# Side-chain replacements in a minibinder against ubiquinone biosynthesis O-methyltransferase

The target is a bacterial ubiquinone biosynthesis O-methyltransferase. Its site comprises two helices and a neighbouring loop and strand, where exposed aromatic and leucine side chains lie among charged ones.

Target sequence: MNTSSNADPRELDKFGELAHRWWDPNSEFRPLHDINPARLAWIDAHAGLEGKRAIDIGCGGGLLSEGMAALGAQVTGIDLSEKALSIARLHLYESGQTVDYRLISAEAMAAEAPAGFDLVTCLEMLEHVPDPASTVAACAQLVKPGGQVFLSTINRNPKAYLLAVVGAEYVFNLLPRGTHDYTRFLKPAELARLCRDAGLEVLEITGLRYNPLKRDASIGADTDVNYLLRARRNA

The binder is a helical, 71-residue minibinder that meets the site with its second and third helices.

Starting sequence: SLRREVAELLGEARRELSAPESRELFERIRLEAQALRRYLDRNGEDTEKSAAHVAAFRRAVEEAIARARAQ

Folding the sequences together gives this model.
Amino acid sequence: MNTSSNADPRELDKFGELAHRWWDPNSEFRPLHDINPARLAWIDAHAGLEGKRAIDIGCGGGLLSEGMAALGAQVTGIDLSEKALSIARLHLYESGQTVDYRLISAEAMAAEAPAGFDLVTCLEMLEHVPDPASTVAACAQLVKPGGQVFLSTINRNPKAYLLAVVGAEYVFNLLPRGTHDYTRFLKPAELARLCRDAGLEVLEITGLRYNPLKRDASIGADTDVNYLLRARRNA
Amino acid sequence: SLRREVAELLGEARRELSAPESRELFERIRLEAQALRRYLDRNGEDTEKSAAHVAAFRRAVEEAIARARAQ
């Protein structure tokens, strides 16, 4: 009973294949890959990544984190999913980038490293947390005075709900049930208020448009589905 | 050596994550060790990046063991 055949080889290979597909830009994870250049360019244009200490909150399998590292940032990626971080580390060893991945909450990280980062990213995560105000406050605590916080999330309106539910069910079938809780979606004004309550100055609210058929994404004025917010911690 | 450290960490993980409920966690650690050994073969052991990768792997193993013990 303790032979090598006691473990099913197909079960042992499932995670490795998932990790490979997660990083395959032509897999079911294609939308993450398609939107990443636009988000990365937006962050770099406003913060300048070369030589900066960045923290990626809700880093998942590491797509944004490695993008920022490739542009010269010293990146810490945090997530509460051990599985996602394992995907991230597996790819990191293949890509040769350097990212410090930690299994830790945003709040715990803020207690450990207050004002430790030149910039904070928290993209497409707030719709999944029970207390977005707490997460936004942690972002504000993590960024240095004068540094910027970059947020993105799904808008609370019927168009966003339909697109998010269908997209998440089809493409990201790794999310737990309940990730489609419309009542947790934040309108742009609500997120802006959370930022101001946390002591951040809101600098810009803009939209992310993605056409999955054409595989193009752009930053622009349409905030109906996804929107982005950047804010600054005042000195 | 960094290769020896990876092997020792994998051995520790195998011993500490032996319970049936830890099987998937250990298999992820094993795949990571395999990928990291390939990295070290390609890039050598004498770089800051190699040392950082092994330090990150050590932390991942220690976190996995701590979670398994807390059950």
């Amino acid at each position: 009973m303790n032979t090598s055949s006691n473990a099913d080889p197909r079960e042992l290979d499932k995670f490795g294949e998932l990790a490979h597909r997660w990083w395959d830009p032509n897999s079911e994870f294609r939308p993450l890959h398609d939107i990443n250049p636009a988000r990365l360019a937006w962050i770099d244009a406003h913060a300048g990544l070369e030589g900066k200490r960045a923290i990626d909150i809700g880093c998942g399998g590491g797509l944004l984190s490695e993008g920022m590292a490739a542009l010269g940032a010293q990146v810490t990626g945090i997530d509460l999913s051990e599985k996602a971080l394992s995907i991230a580390r597996l790819h990191l060893y293949e890509s040769g980038q350097t990212v410090d991945y930690r299994l830790i909450s945003a709040e715990a990280m803020a207690a450990e490293a207050p004002a430790g980062f030149d910039l904070v990213t928290c993209l497409e995560m707030l719709e999944h947390v029970p207390d977005p105000a707490s997460t936004v406050a942690a972002c504000a605590q993590l960024v240095k005075p004068g540094g910027q916080v970059f947020l993105s999330t799904i808008n609370r309106n019927p168009k966003a709900y339909l697109l998010a539910v269908v997209g998440a069910e089809y493409v990201f079938n790794l999310l737990p049930r309940g990730t489609h809780d419309y009542t947790r979606f934040l309108k742009p004004a609500e997120l802006a208020r959370l930022c101001r309550d946390a002591g951040l100055e809101v600098l810009e609210i803009t939209g992310l448009r993605y056409n999955p058929l054409k595989r193009d994404a752009s930053i622009g004025a349409d905030t109906d589905v996804n929107y982005l917010l950047r804010a600054r911690r005042n000195a | 050596s960094l290769r020896r450290e990876v092997a020792e960490l994998l051995g520790e993980a195998r011993r500490e994550l032996s319970a049936p409920e830890s099987r998937e966690l250990f298999e992820r650690i094993r795949l990571e060790a395999q990928a990291l050994r390939r990295y070290l073969d390609r890039n050598g052991e004498d770089t800051e990046k190699s040392a950082a990768h092994v330090a990150a792997f050590r932390r991942a193993v220690e976190e996995a063991i701590a979670r398994a013990r807390a059950q």

All complexes described here are computed models, and every binding outcome is a prediction drawn from them, not a measurement. Each variant is compared with its parent, the best design up to that point.

## R59→Y/A60→D

With R59→Y/A60→D in helix 3, predicted binding is much weaker. In the parent, binder R59 forms a salt bridge with target D100, and binder A60 rests against target R89. Losing the charge pair may contribute, but the variant cannot be placed reliably on the target, and neither replacement is tested alone.

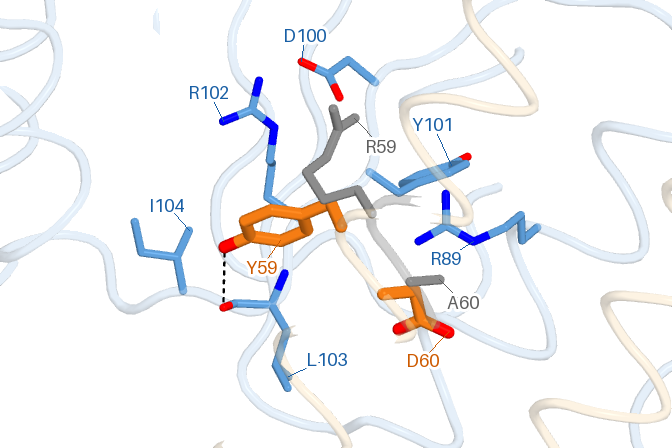
R59→Y/A60→D near target R89, D100 and R102, with old side chains in gray, new ones in orange and target residues in blue. In every panel, a dashed line is a polar contact in that particular model; the text counts only contacts that most of the models share.

## R28→S/A35→E/F57→R

The variant R28→S/A35→E/F57→R underperforms badly in silico. On the parent's helix 2, R28 lies against target F15 and pairs with target E82, while A35 contacts target Y93. Binder F57, on helix 3, only grazes that tyrosine. The replacements remove a long side chain and bring charges near an aromatic ring, but the resulting complex is too uncertain to show which matters.

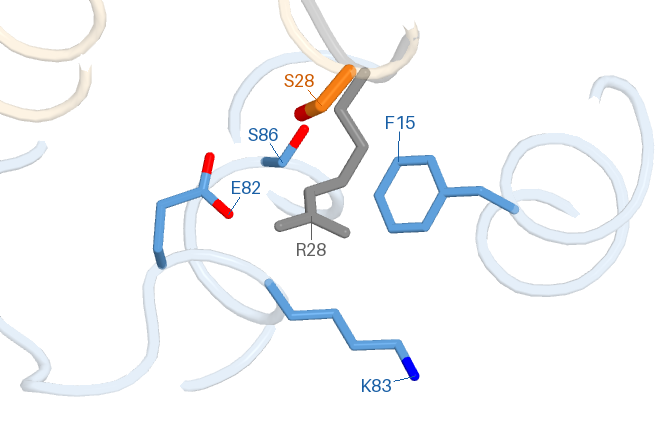
R28→S, laid onto the parent's pose, with target F15, E82, K83 and S86.

## A35→R

A35→R alone gives far lower predicted affinity. The parent's alanine sits against target Y93, and no dependable binding arrangement emerges with arginine. A long, charged side chain probably suits this close approach poorly, which would also fit the preceding variant. The starting design remains the parent.

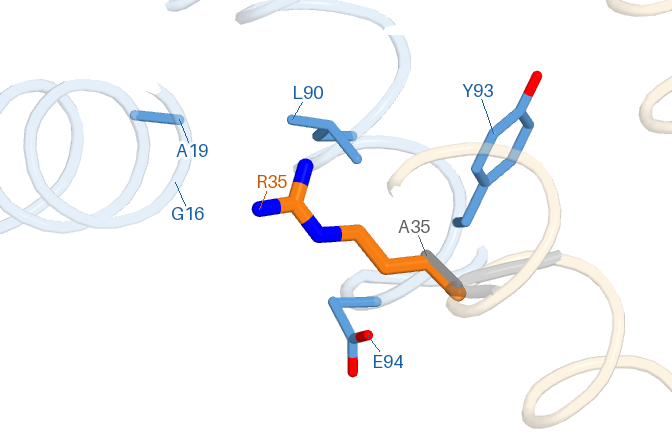
A35→R, superimposed on the parent's pose, with target L90, Y93 and E94.

## L25→N/A60→E

L25→N/A60→E is expected to be a much stronger binder and becomes the parent. On helix 3, E60 keeps the alanine's contact with target R89 and adds a salt bridge to it. On helix 2, N25 largely gives up the leucine's contact with target E82.

The surrounding charges also rearrange. Binder E32 loses its bridge to R89 and its unfavorable proximity to E82, while binder R67 pairs with E82 and binder E63 with target R102. Binder L31 now reaches target F15. Better charge matching is a plausible explanation, although this comparison cannot divide the credit.

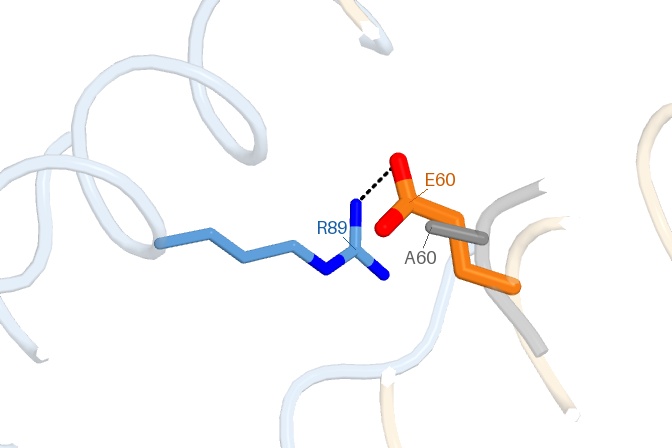
A60→E beside target R89.

## F26→Y/E60→A

Predicted binding is weaker with F26→Y/E60→A. Position 26, in helix 2, has no persistent target contact with either ring. Binder A60 only brushes target R89, whose salt bridge passes back to binder E32. The contacts of binder L31 with target F15 and binder R67 with target L103 also disappear.

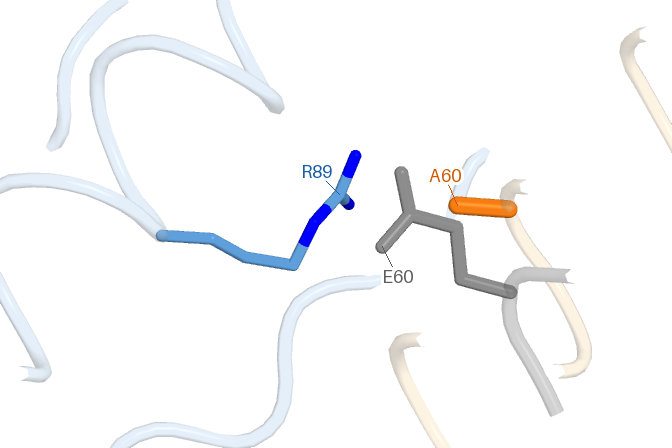
E60→A, from F26→Y/E60→A, beside target R89.

## E60→A

On its own, E60→A also underperforms the parent in silico. Target R89 again exchanges binder E60 for E32 as its partner, and added packing by binder E63 and R67 does not compensate. In this parent, glutamate appears useful because it ties helix 3 to the target arginine, and E60 is retained.

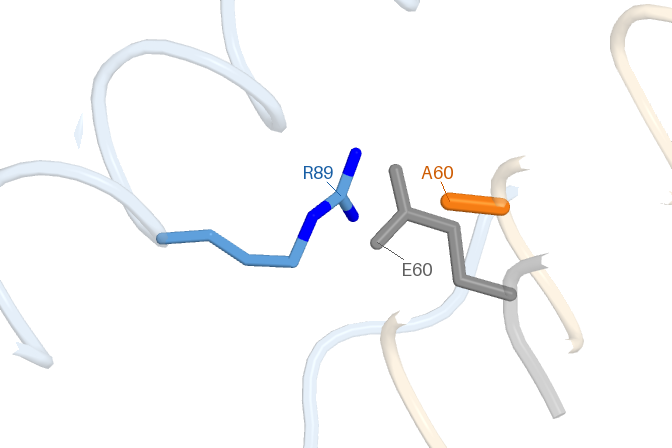
The single replacement E60→A with target R89.

## R67→I

R67→I, near the end of helix 3, lowers predicted affinity sharply. Arginine both bridges to target E82 and lies against target L103. Isoleucine is uncharged and scarcely reaches L103, suggesting that this position needs length as well as positive charge.

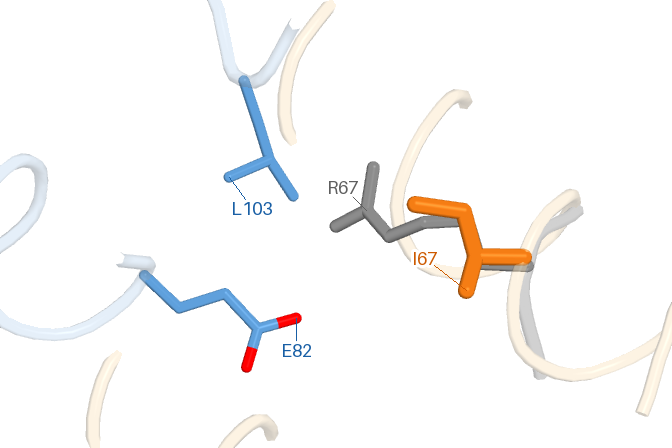
R67→I with target E82 and L103.

## R23→D/R67→I

The pair R23→D/R67→I is expected to give a weaker binder. In helix 2, D23 loses the arginine's contact with target A7, and binder I67 again forfeits the bridge to target E82. The contacts do not explain why the penalty is smaller than for R67→I alone.

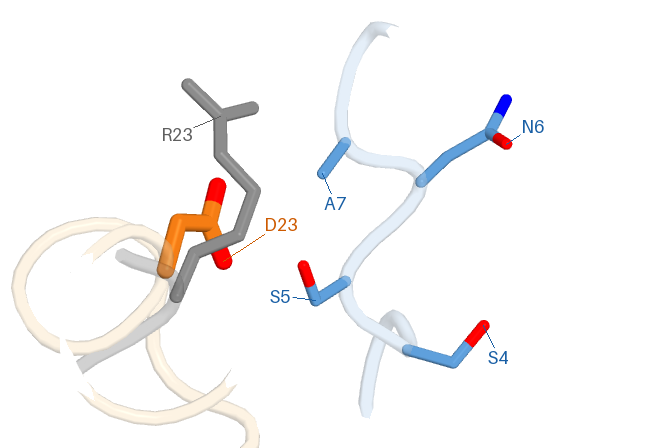
R23→D near target S4, S5, N6 and A7.

## E27→N

E27→N leaves predicted binding essentially unchanged. Both side chains at this helix 2 position rest against target L12, so the contact does not seem to depend on charge. The parent keeps E27.

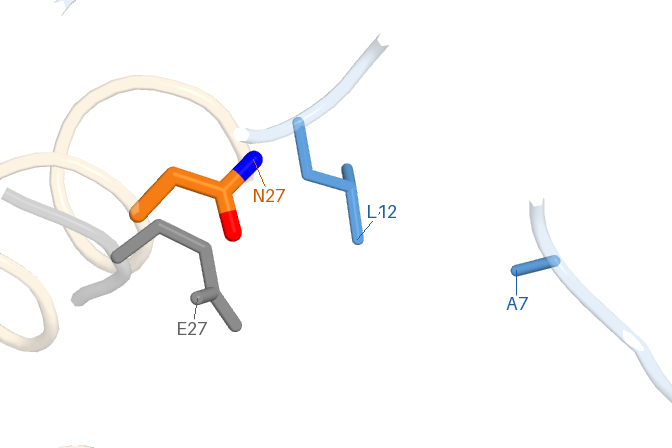
E27→N with target A7 and L12.

## R67→L

With R67→L, predicted binding is far weaker. Leucine makes only marginal contact with target E82 and loses the packing against target L103. Since leucine and isoleucine fare alike, the likely cause is the loss of arginine's charge and reach, rather than a particular branching pattern.

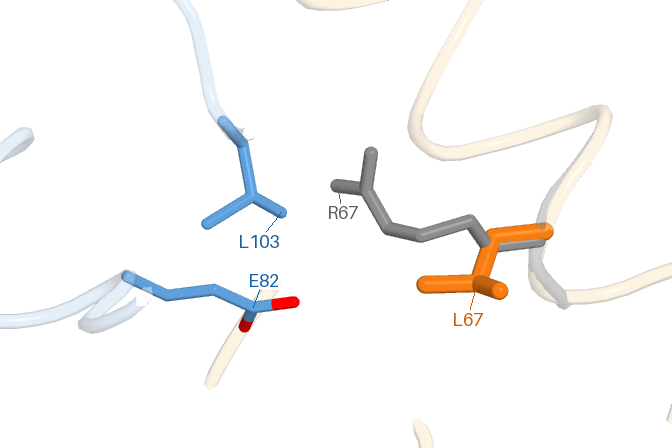
R67→L with target E82 and L103.

## L31→R

The helix 2 replacement L31→R has lower predicted affinity. Arginine still contacts target F15 and adds a hydrogen bond to the backbone of target L12, while binder R23 and R28 gain packing elsewhere. These contacts do not account for the decline. One possibility is that shielding a charge from water beside F15 costs more than the hydrogen bond returns.

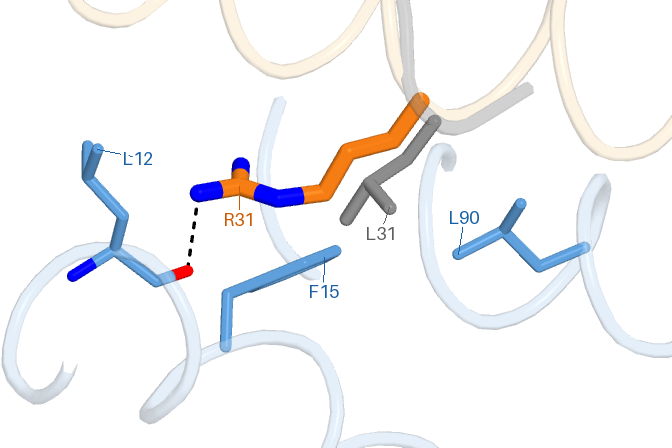
L31→R with target L12, F15 and L90.

## K49→G/H53→Y

In silico, K49→G/H53→Y underperforms by a wide margin. In the parent's helix 3, K49 hydrogen-bonds to the backbone of target G96, and H53 nestles against target L92 and Y93. The variant's placement is unreliable. Glycine may destabilize the helix, or the larger tyrosine may crowd the interface.

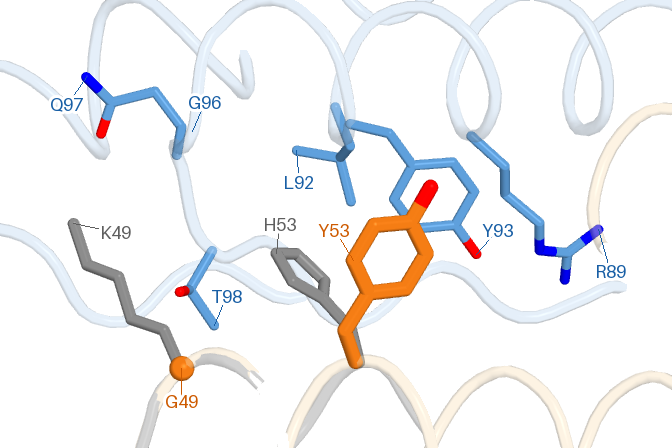
K49→G/H53→Y, laid onto the parent's pose, with target L92, Y93 and G96.

## A56→Q

Predicted affinity is higher with A56→Q, which is carried forward. Alanine at this helix 3 position makes no lasting target contact. Glutamine reaches across to hydrogen-bond with target R89 and the backbone of target V99 and Y101, and lies against target D100. Binder R59 also gains a bond to the Y101 backbone, although binder E63 loses its bridge to target R102. An amide can both donate and accept hydrogen bonds, which probably suits the exposed backbone where the target's loop enters the strand.

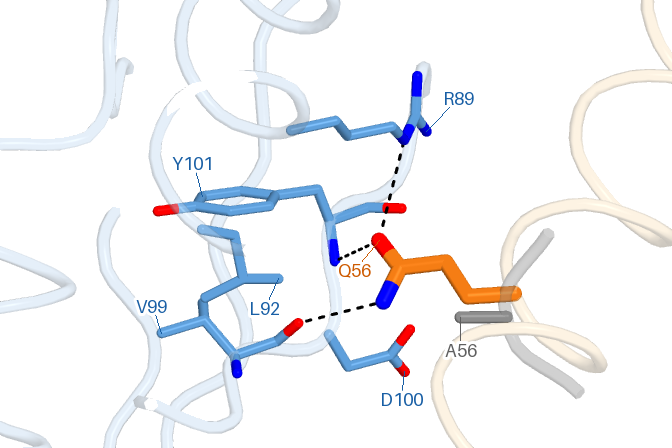
A56→Q with target R89, V99, D100 and Y101.

## L36→I

L36→I, in helix 2, is expected to be a weaker binder than the new parent. Both isomers contact target Y93, but binder Q56 loses its packing against target D100. Branching nearer the backbone may subtly alter how the helices sit, though the contacts offer little evidence.

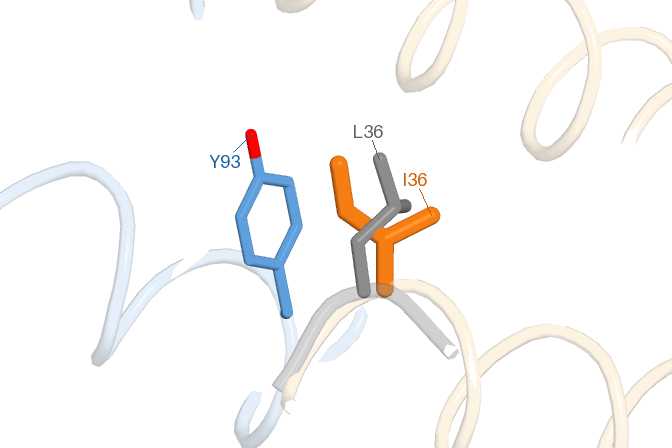
L36→I beside target Y93.

## K49→T/E60→A/A64→S

The helix 3 variant K49→T/E60→A/A64→S outperforms the parent in silico and replaces it. T49 gives up the hydrogen bond to the backbone of target G96 and only skims target Q97 and T98. Binder S64 comes just within reach of target E82, which binder R67 now packs against. Binder A60 loses the bridge to target R89, but that arginine pairs with binder E32 and gains packing from binder Q56.

Because E60→A alone weakens predicted binding in the earlier parent, Q56 may make the glutamate dispensable, or the other replacements may outweigh its loss. No single replacement can be credited.

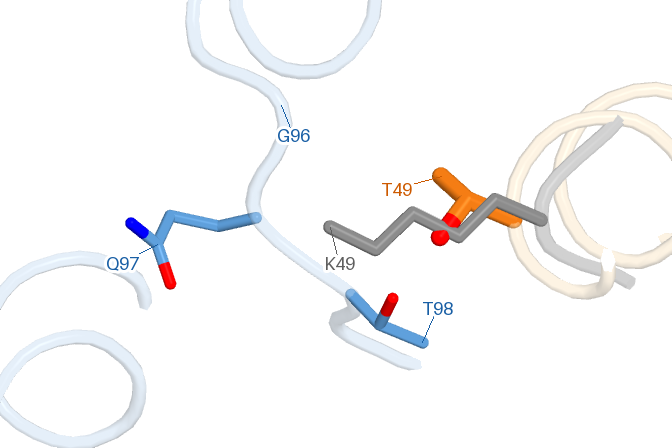
K49→T near target G96, Q97 and T98.

## The design carrying L25→N/K49→T/A56→Q/A64→S

The best design overall carries L25→N/K49→T/A56→Q/A64→S, with position 60 back at alanine. Its predicted binding is much stronger than that of the start, and its interface is modelled with confidence.

Final sequence: SLRREVAELLGEARRELSAPESRENFERIRLEAQALRRYLDRNGEDTETSAAHVAQFRRAVEESIARARAQ

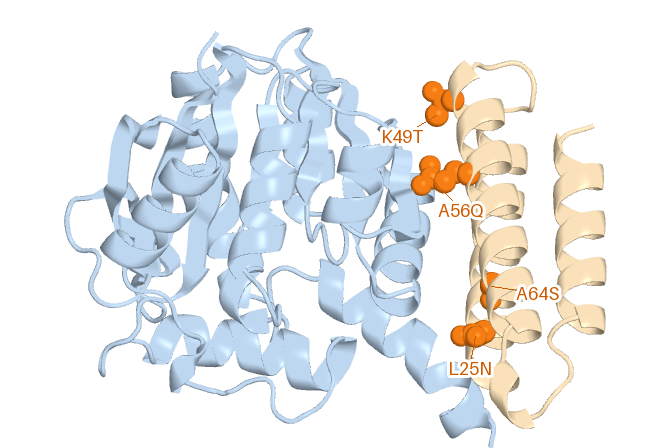
The final complex, with the target in pale blue, the binder in pale orange and side chains that differ from the start as orange spheres.

## What the predictions favor

Along binder helix 3, the predictions favor long polar side chains matched to specific partners: glutamine at 56 for the backbone of target V99 and Y101, and arginine at 67 for target E82 and L103. Target R89 takes an acidic partner from binder position 32 or 60, and the value of E60 may depend on its neighbours. The best design also pairs binder R59 with target D100 and sets binder H53 against target L92 and Y93, although neither position is tested alone.

Along helix 2, they favor leucine at 31 against target F15, and leucine at 36 with a small alanine at 35 near target Y93. Binder R28, Y39 and R42 complete this face in the model, while position 27 accepts glutamate or asparagine. The replacements to avoid are aliphatic residues at 67, arginine at 31, large or charged residues at 35, and isoleucine at 36.